Client: My target is a HicB-like antitoxin domain-containing protein from unclassified Euryarchaeota, possibly just one domain of it: MKYRIVLEYDPATRHYTATVPGLPGLILDAKSEKEAVKLAREGIALYLEELSAVPRQGSRGPSEPLRAKILTVDV

My starting design is an antibody Fv: VH: DVQLVESGGGLVQPGGSRKLSCSASGFTLGLYIMHWVRQAPEKGLEWVAYISQDGDDKYYADTVKGRFTISRDDPKNTLFLQMTSLRSEDTAMYYCVRSNPFYIQIDHIFWGQGTTLTVSS VL: DIVMTQATSSVPVTPGESVSISCRSSKSLENRFGIQLLYWFLQRPGQSPQLLIYRASNRASGVPDRFSGSGSGTAFTLTISRLEAEDVGVYYCMQGYEPRWTFGAGTKLELK

Modelled complex:
Amino acid sequence: MKYRIVLEYDPATRHYTATVPGLPGLILDAKSEKEAVKLAREGIALYLEELSAVPRQGSRGPSEPLRAKILTVDV
Amino acid sequence: DVQLVESGGGLVQPGGSRKLSCSASGFTLGLYIMHWVRQAPEKGLEWVAYISQDGDDKYYADTVKGRFTISRDDPKNTLFLQMTSLRSEDTAMYYCVRSNPFYIQIDHIFWGQGTTLTVSS
Amino acid sequence: DIVMTQATSSVPVTPGESVSISCRSSKSLENRFGIQLLYWFLQRPGQSPQLLIYRASNRASGVPDRFSGSGSGTAFTLTISRLEAEDVGVYYCMQGYEPRWTFGAGTKLELK
């Protein structure tokens, strides 16, 4: 199943904050975009194992600020 | 049903060695951080060791560093604690403990039943 | 190491009353996301510890609503309203801010 990931770079820590629309409360802290994708797959899998939330299809979500990047991962 | 079952305790002489096992069921061990926590008789809880979900990061309490090794066999859903140079102060109930590696909406820490190690001559 | 302090080691209690248990940390437990990495456990006699409260204020699954957690930074409180006899045991706070967990010394609730 495909999930969208929103990445935001934090200059103060030089880390990325990744969140997953439709999976509230999942917060991922990564050093790079490559690590963010890896952690997102692990985090989504764990989130779904812990919660039986109905997956929200990636319809129109809030547009992220220009400083944010949206990636898609298969889980 | 999430279940953690420790084994391998018992009576050991000082200076001896012992390997504790923790058998996990009802969840995928490889998704989680795992810990060992111990409790000496009539005492509080003392964290002993940590291993990351991918096994790349390991941390130990100063009281056990150099003597204890945490490891995991994720295909077998099993966590281990290899103990050497055992001392009387290592006498305790040993718990296998699961924690989440990420900030998620539900955060759960799950404890096993414990296995008792007694280090006495 | 982050020192966790539970100033009270024992509290005699009567069913039906409300009880509060304090926990302090030597360092703020708030991470950069604003999450309070403070956990409460209950250990009933002869049992393993069980999670009561995660992230300072969230009840774990199956925990009755008479248990509530509050606080932030370095000061935290567990409150039990309408205490029941089954609530006796030792209550521990723990910081999950670092991989190297540390626990308070415990606060024992026992019937008067």

How does it sit on the target?

Consultant: It has no convincingly placed binding position. All structures and binding effects here are computed, and none is measured. Residues are numbered sequentially along each chain, without an antibody numbering scheme. Those marked heavy or light are the antibody's, and the rest are the target's.

Client: The first design swaps heavy R98→F, F102→I and I104→V, all in CDR-H3, none with known contacts. How would that change the interaction?

Consultant: It is predicted to weaken it. This design has no reliable placement either, so contacts can't explain the result or single out a swap. The start remains the parent sequence, the best so far and the base for the next design.

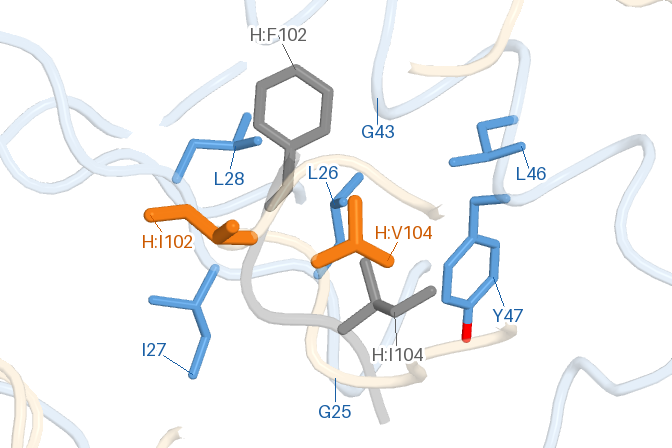
Heavy F102→I and I104→V near target G25 to L28, G43, L46 and Y47, with old side chains gray, new ones orange and target residues blue. These views use one predicted model apiece and draw its polar contacts as dashes; a bond that most other predictions lack is treated as absent in the text.

Client: Heavy Q105, in the same loop, also has no known partner. Gain, loss or no change from Q105→P?

Consultant: A large predicted gain. The antibody now settles into a defined position, with the proline against G25 in a target loop, Y47 on a helix and L51 just beyond it. Proline restricts the backbone and offers a nonpolar ring, so it may both shape CDR-H3 and suit this greasy patch. This becomes the parent sequence.

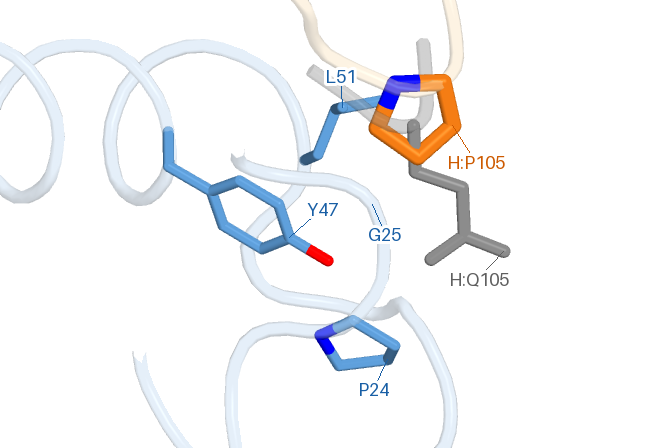
Heavy Q105→P with target P24, G25, Y47 and L51.

Client: Heavy Y32, in CDR-H1, rests on L46 and hydrogen-bonds to E49 and E50 on that helix. Does Y32→H confer improved recognition?

Consultant: No, predicted recognition worsens sharply, and the placement becomes uncertain. Histidine is shorter and mostly uncharged, so it probably can't cover the leucine while reaching both glutamates. Tyrosine stays.

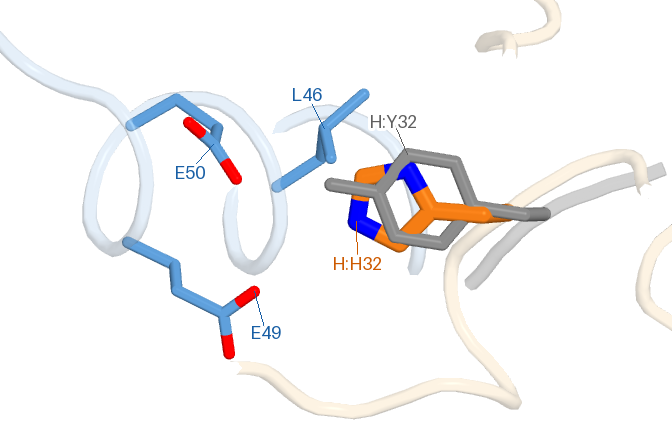
Heavy Y32→H with target L46, E49 and E50.

Client: Heavy F102 nestles between strand residue L28 and helix residues L39, E42, G43 and L46. F102→N: keep or toss, binding-wise?

Consultant: Toss; modelled binding is much worse, with no dependable docking position left. A small polar amide is probably a poor filler for a leucine-lined hollow.

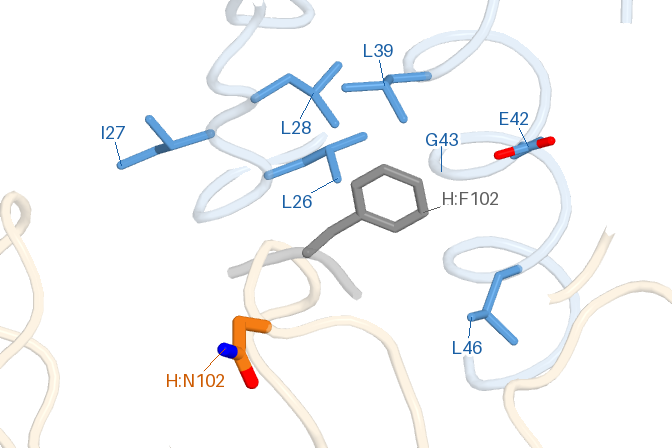
Heavy F102→N with target L26 to L28, L39, E42, G43 and L46.

Client: Light R32, in CDR-L1, forms salt bridges with D10 and D29 and a hydrogen bond to T17, all on target strands. Might light R32→S be expected to bind more poorly?

Consultant: Yes, far poorer binding is expected, and the complex is again ill-defined. Serine has neither the charge nor the reach to bridge those aspartates, which likely removes an anchor. Arginine stays.

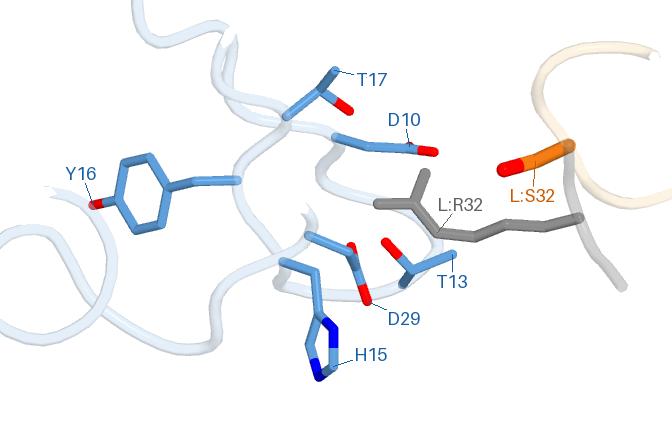
Light R32→S with target D10, T13, H15, Y16, T17 and D29.

Client: Next come heavy Y32→R, I106→F and H108→Q. The tyrosine meets L46, E49 and E50, the isoleucine leans on L51, and the histidine grazes E50. How would these change the interaction?

Consultant: They are predicted to strengthen it, giving a new parent sequence. Heavy R32 still lies on L46 and now forms salt bridges with both glutamates. Heavy F106 spreads over Y47, E50 and L51, while heavy Q108 has no lasting contact. Nearby, heavy L31 gains E42, and heavy P101, I104 and P105 give up L46, E50 and L51 respectively. Charge pairing and broader packing are both plausible causes, but the credit can't be divided.

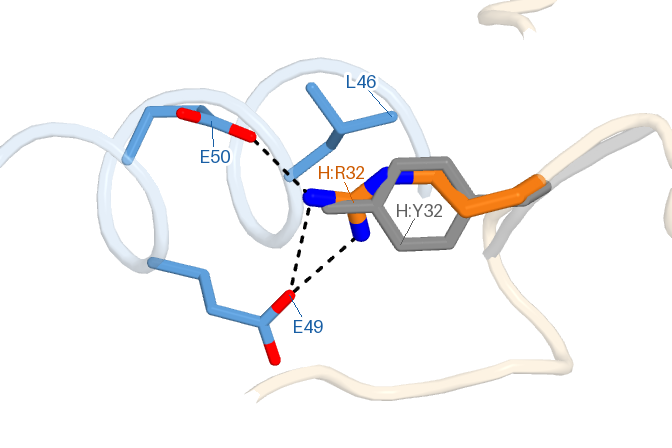
Heavy Y32→R with target L46, E49 and E50.

Client: Neither heavy G30 nor light I35 touches the target consistently. Gain, loss or no change from heavy G30→S with light I35→F?

Consultant: A predicted gain, and both enter the parent sequence. Light F35 reaches I27 in a target loop, while heavy S30 stays out of contact. The bigger ring may close a nonpolar gap, though the serine could help indirectly.

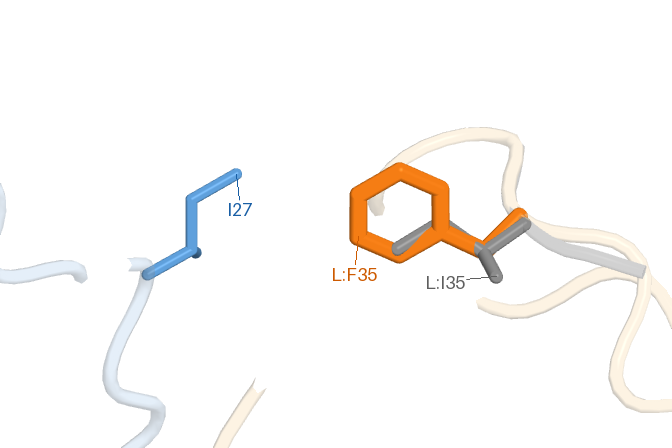
Light I35→F with target I27.

Client: Heavy F102 now touches L28, E42, G43 and L46. Does F102→D confer improved recognition?

Consultant: No, predicted recognition is far worse. The aspartate makes no stable contact. Its loop neighbours find new partners, but CDR-H2 loses a hydrogen bond from heavy Q53 to E42 and a salt bridge from heavy D54 to K38. Burying a negative charge among leucines and beside E42 is probably too costly. The parent sequence stands.

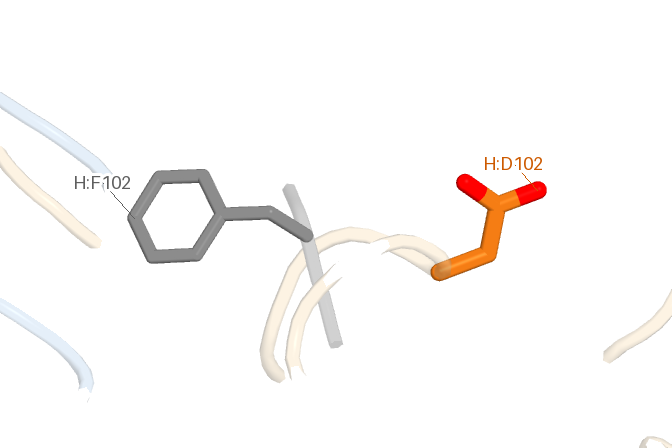
Heavy F102→D, with the old binder laid onto the new pose and no target residue near enough to draw.

Client: With the same phenylalanine in the same hollow, heavy F102→I on its own: keep or toss?

Consultant: Keep; predicted binding improves. Isoleucine contacts L28, L39 and G43, no longer E42 or L46, and heavy I104 gains Y47. A compact, branched hydrophobe may fit better here and let the loop settle. This swap is also in the first design, which shows how a bundle on a different background can mask a useful change.

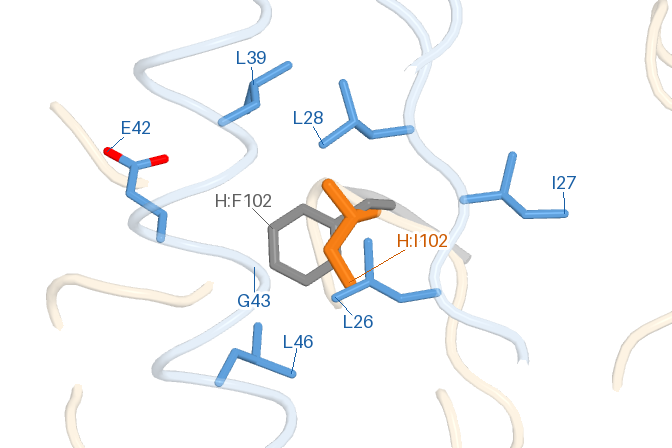
Heavy F102→I with target L26 to L28, L39, E42, G43 and L46.

Client: Heavy N100 lies against L46, heavy I102 meets L28, L39 and G43, and light E30 has no regular partner. Might heavy N100→T, heavy I102→F and light E30→L together be expected to bind more poorly?

Consultant: Yes, poorer binding is expected. The threonine retains L46 and the leucine finds nothing to hold. The phenylalanine resumes its old contacts, and heavy I104 loses Y47. Undoing the previous swap could account for the drop, though the other two may contribute. None is carried forward.

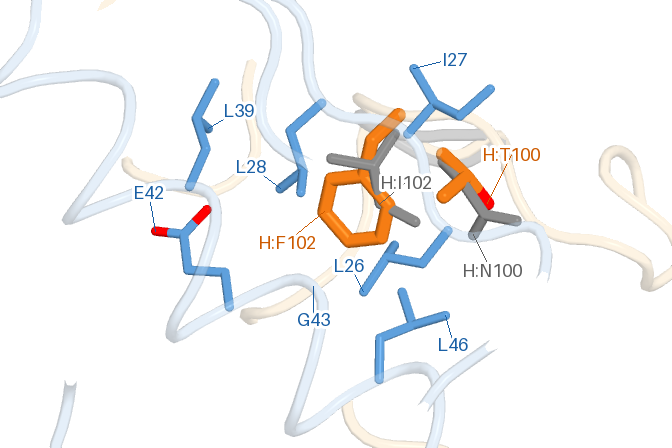
Heavy I102→F and N100→T with target L26 to L28, L39, E42, G43 and L46.

Client: Heavy R32 pairs with E49 and E50, heavy I102 sits by L28 and L39, and heavy F106 covers Y47, E50 and L51. How would heavy R32→N, I102→N and F106→Q change the interaction?

Consultant: They are predicted to weaken it greatly, leaving no trustworthy placement. Neutral amides replace a positive charge and two hydrophobes, probably undermining several footholds at once. Their shares can't be separated, and the parent sequence is unchanged.

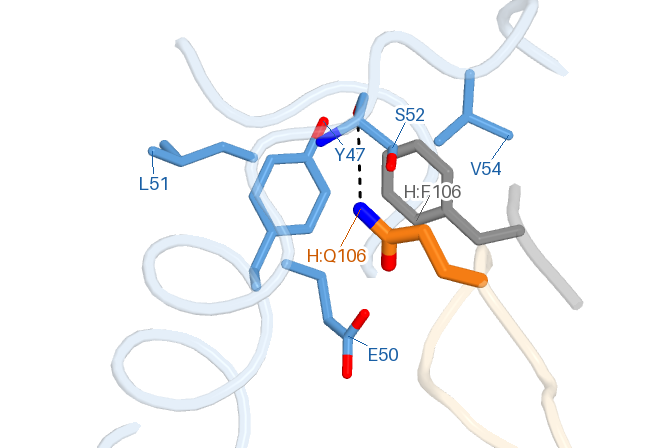
Heavy F106→Q with target Y47, E50, L51, S52 and V54.

Client: Heavy Y103 packs against I27 and hydrogen-bonds to it backbone to backbone. Heavy F106 lies over Y47, E50 and L51. Light R32 engages D10, D29, T13, T17 and the backbone of Y16. Gain, loss or no change from heavy Y103→R, heavy F106→Y and light R32→Y?

Consultant: A large predicted loss, so all are dropped. Heavy R103 keeps both links to I27 and adds L39, and heavy Y106 keeps the same partners. Light Y32, however, holds nothing steadily. The CDR-H2 bonds to E42 and K38 also go, as does heavy I102's contact with L28. Losing the light-chain arginine is the leading suspect, given the serine result, but it isn't isolated here.

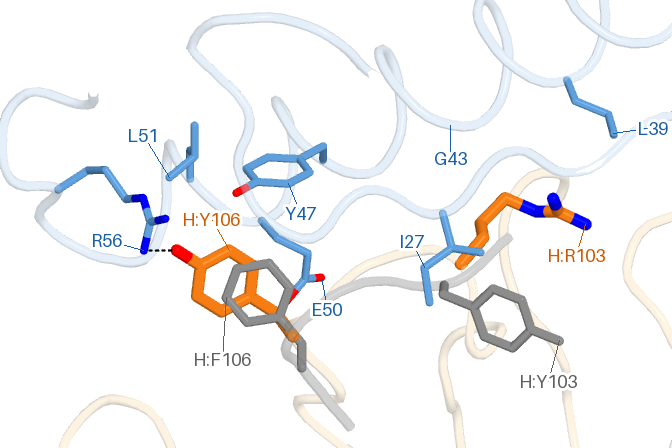
Heavy Y103→R and F106→Y with target I27, L39, G43, Y47, E50, L51 and R56.

Client: Light F33 spans T17, I27 and D29, and light F35 touches I27. Does light F33→V with F35→I confer improved recognition?

Consultant: No, modelled recognition falls steeply. The valine retains only T17, and the isoleucine just brushes I27. Light R32 loses its bonds to D10, Y16 and T17, which new packing with H15, and between heavy I104 and L26, doesn't appear to offset. The rings may both cover I27 and position the arginine, so they stay.

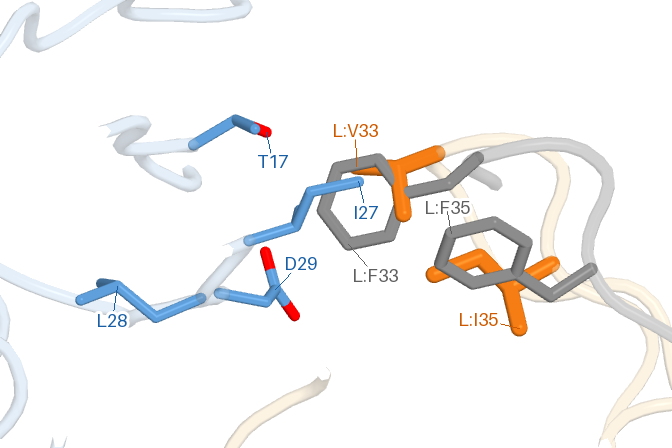
Light F33→V and F35→I with target T17, I27, L28 and D29.

Client: Heavy F27 skims E49, while heavy R32 lies on L46 and pairs with E49 and E50. Heavy F27→I with R32→G: keep or toss?

Consultant: Toss; predicted binding is much worse. The isoleucine still skims E49 and heavy I104 picks up L26, but glycine has no side chain to replace the packing or salt bridges. That is the likelier cause, although the other swap could disturb CDR-H1's shape.

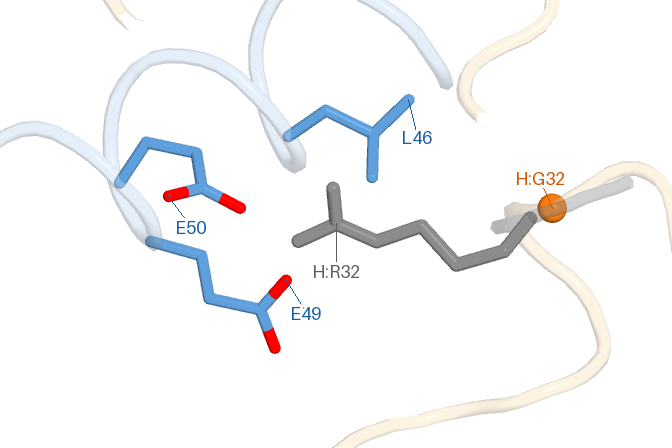
Heavy R32→G with target L46, E49 and E50.

Client: Heavy P105 rests against G25 and Y47. Might P105→N be expected to bind more poorly?

Consultant: Yes, much poorer binding is expected. Asparagine trades both contacts for a hydrogen bond to the backbone of P24, and packing shifts elsewhere. Like the original glutamine, it is polar and more flexible than proline, which supports a need for rigidity, a nonpolar ring or both. Proline stays.

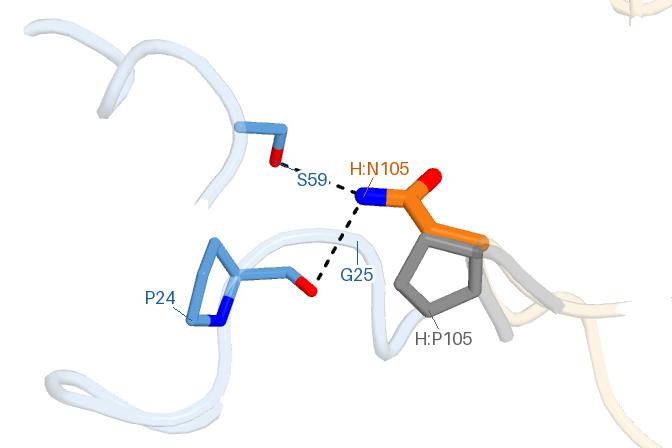
Heavy P105→N with target P24, G25 and S59, the old binder laid onto the new pose.

Client: Heavy F106 covers Y47, E50 and L51 at the helix's end. How would F106→V alone change the interaction?

Consultant: It is predicted to weaken it. Valine reaches only L51, although heavy R32, P101 and I102 add some packing. It is hydrophobic but probably too small to span this patch, so phenylalanine stays.

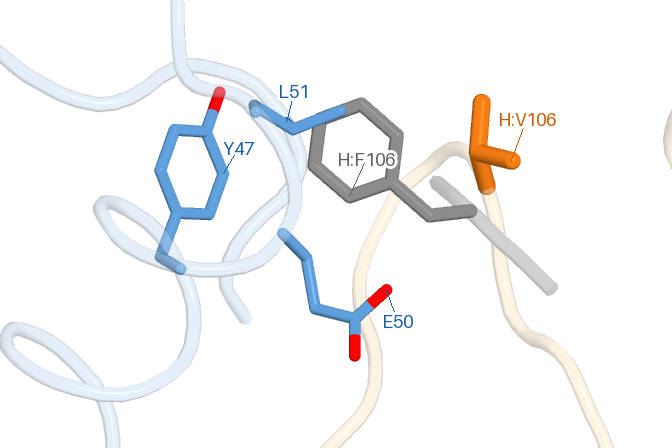
Heavy F106→V with target Y47, E50 and L51.

Client: Light E98, in CDR-L3, has no persistent target contact. Gain, loss or no change from light E98→D?

Consultant: Essentially no predicted change. Aspartate keeps the charge and likewise engages nothing, so shortening this side chain probably matters little. The parent sequence is retained.

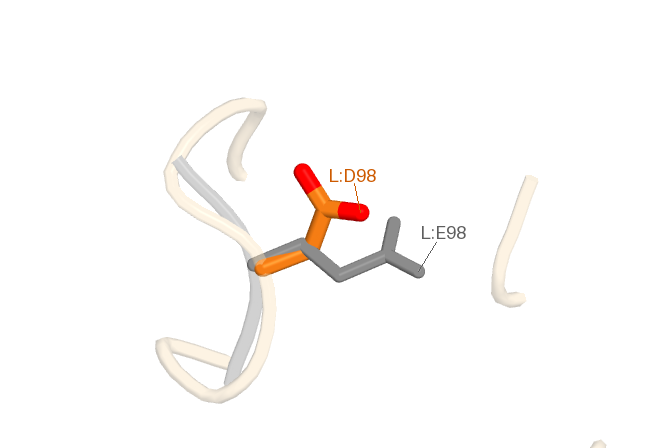
Light E98→D, with no target residue near enough to draw.

Client: Which design comes out best overall?

Consultant: The one carrying heavy G30→S, Y32→R, F102→I, Q105→P, I106→F and H108→Q, plus light I35→F. It has a confidently modelled interface and is predicted to bind far better than the start.

Its sequence is: VH: DVQLVESGGGLVQPGGSRKLSCSASGFTLSLRIMHWVRQAPEKGLEWVAYISQDGDDKYYADTVKGRFTISRDDPKNTLFLQMTSLRSEDTAMYYCVRSNPIYIPFDQIFWGQGTTLTVSS VL: DIVMTQATSSVPVTPGESVSISCRSSKSLENRFGFQLLYWFLQRPGQSPQLLIYRASNRASGVPDRFSGSGSGTAFTLTISRLEAEDVGVYYCMQGYEPRWTFGAGTKLELK

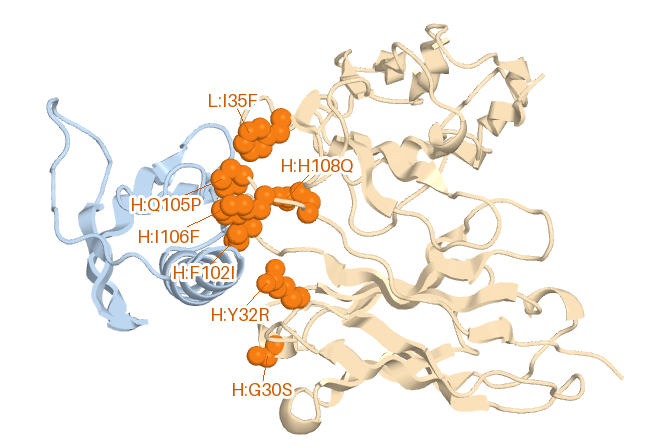
The final complex, with the target pale blue, the binder pale orange and side chains that differ from the start as orange spheres.

Client: So what does this target want from a binder?

Consultant: The predictions favor a hydrophobic CDR-H3 flanked by positive charges. In that loop, they favor isoleucine at heavy 102 between L28, L39 and G43, proline at heavy 105 against G25 and Y47, and a broad aromatic ring at heavy 106 over Y47 and L51. Heavy Y103 adds a backbone bond to I27, and heavy I104 covers L46 and Y47.

On one flank, arginine at light 32 pairs with D10 and D29, beside phenylalanines at light 33 and 35 that cover I27. On the other, heavy 32 suits a long side chain that crosses L46 to bond with E49 and E50, as tyrosine does and the final arginine does with added charge. Heavy R98 with E50, heavy T28 with E49, heavy Q53 with E42 and heavy D54 with K38 complete the modelled polar rim, though none is tested alone.

The predictions argue against polar or acidic residues at heavy 102, amides at heavy 105, shrinking the contacting aromatic rings, shortening heavy 32 and giving up the arginine at light 32.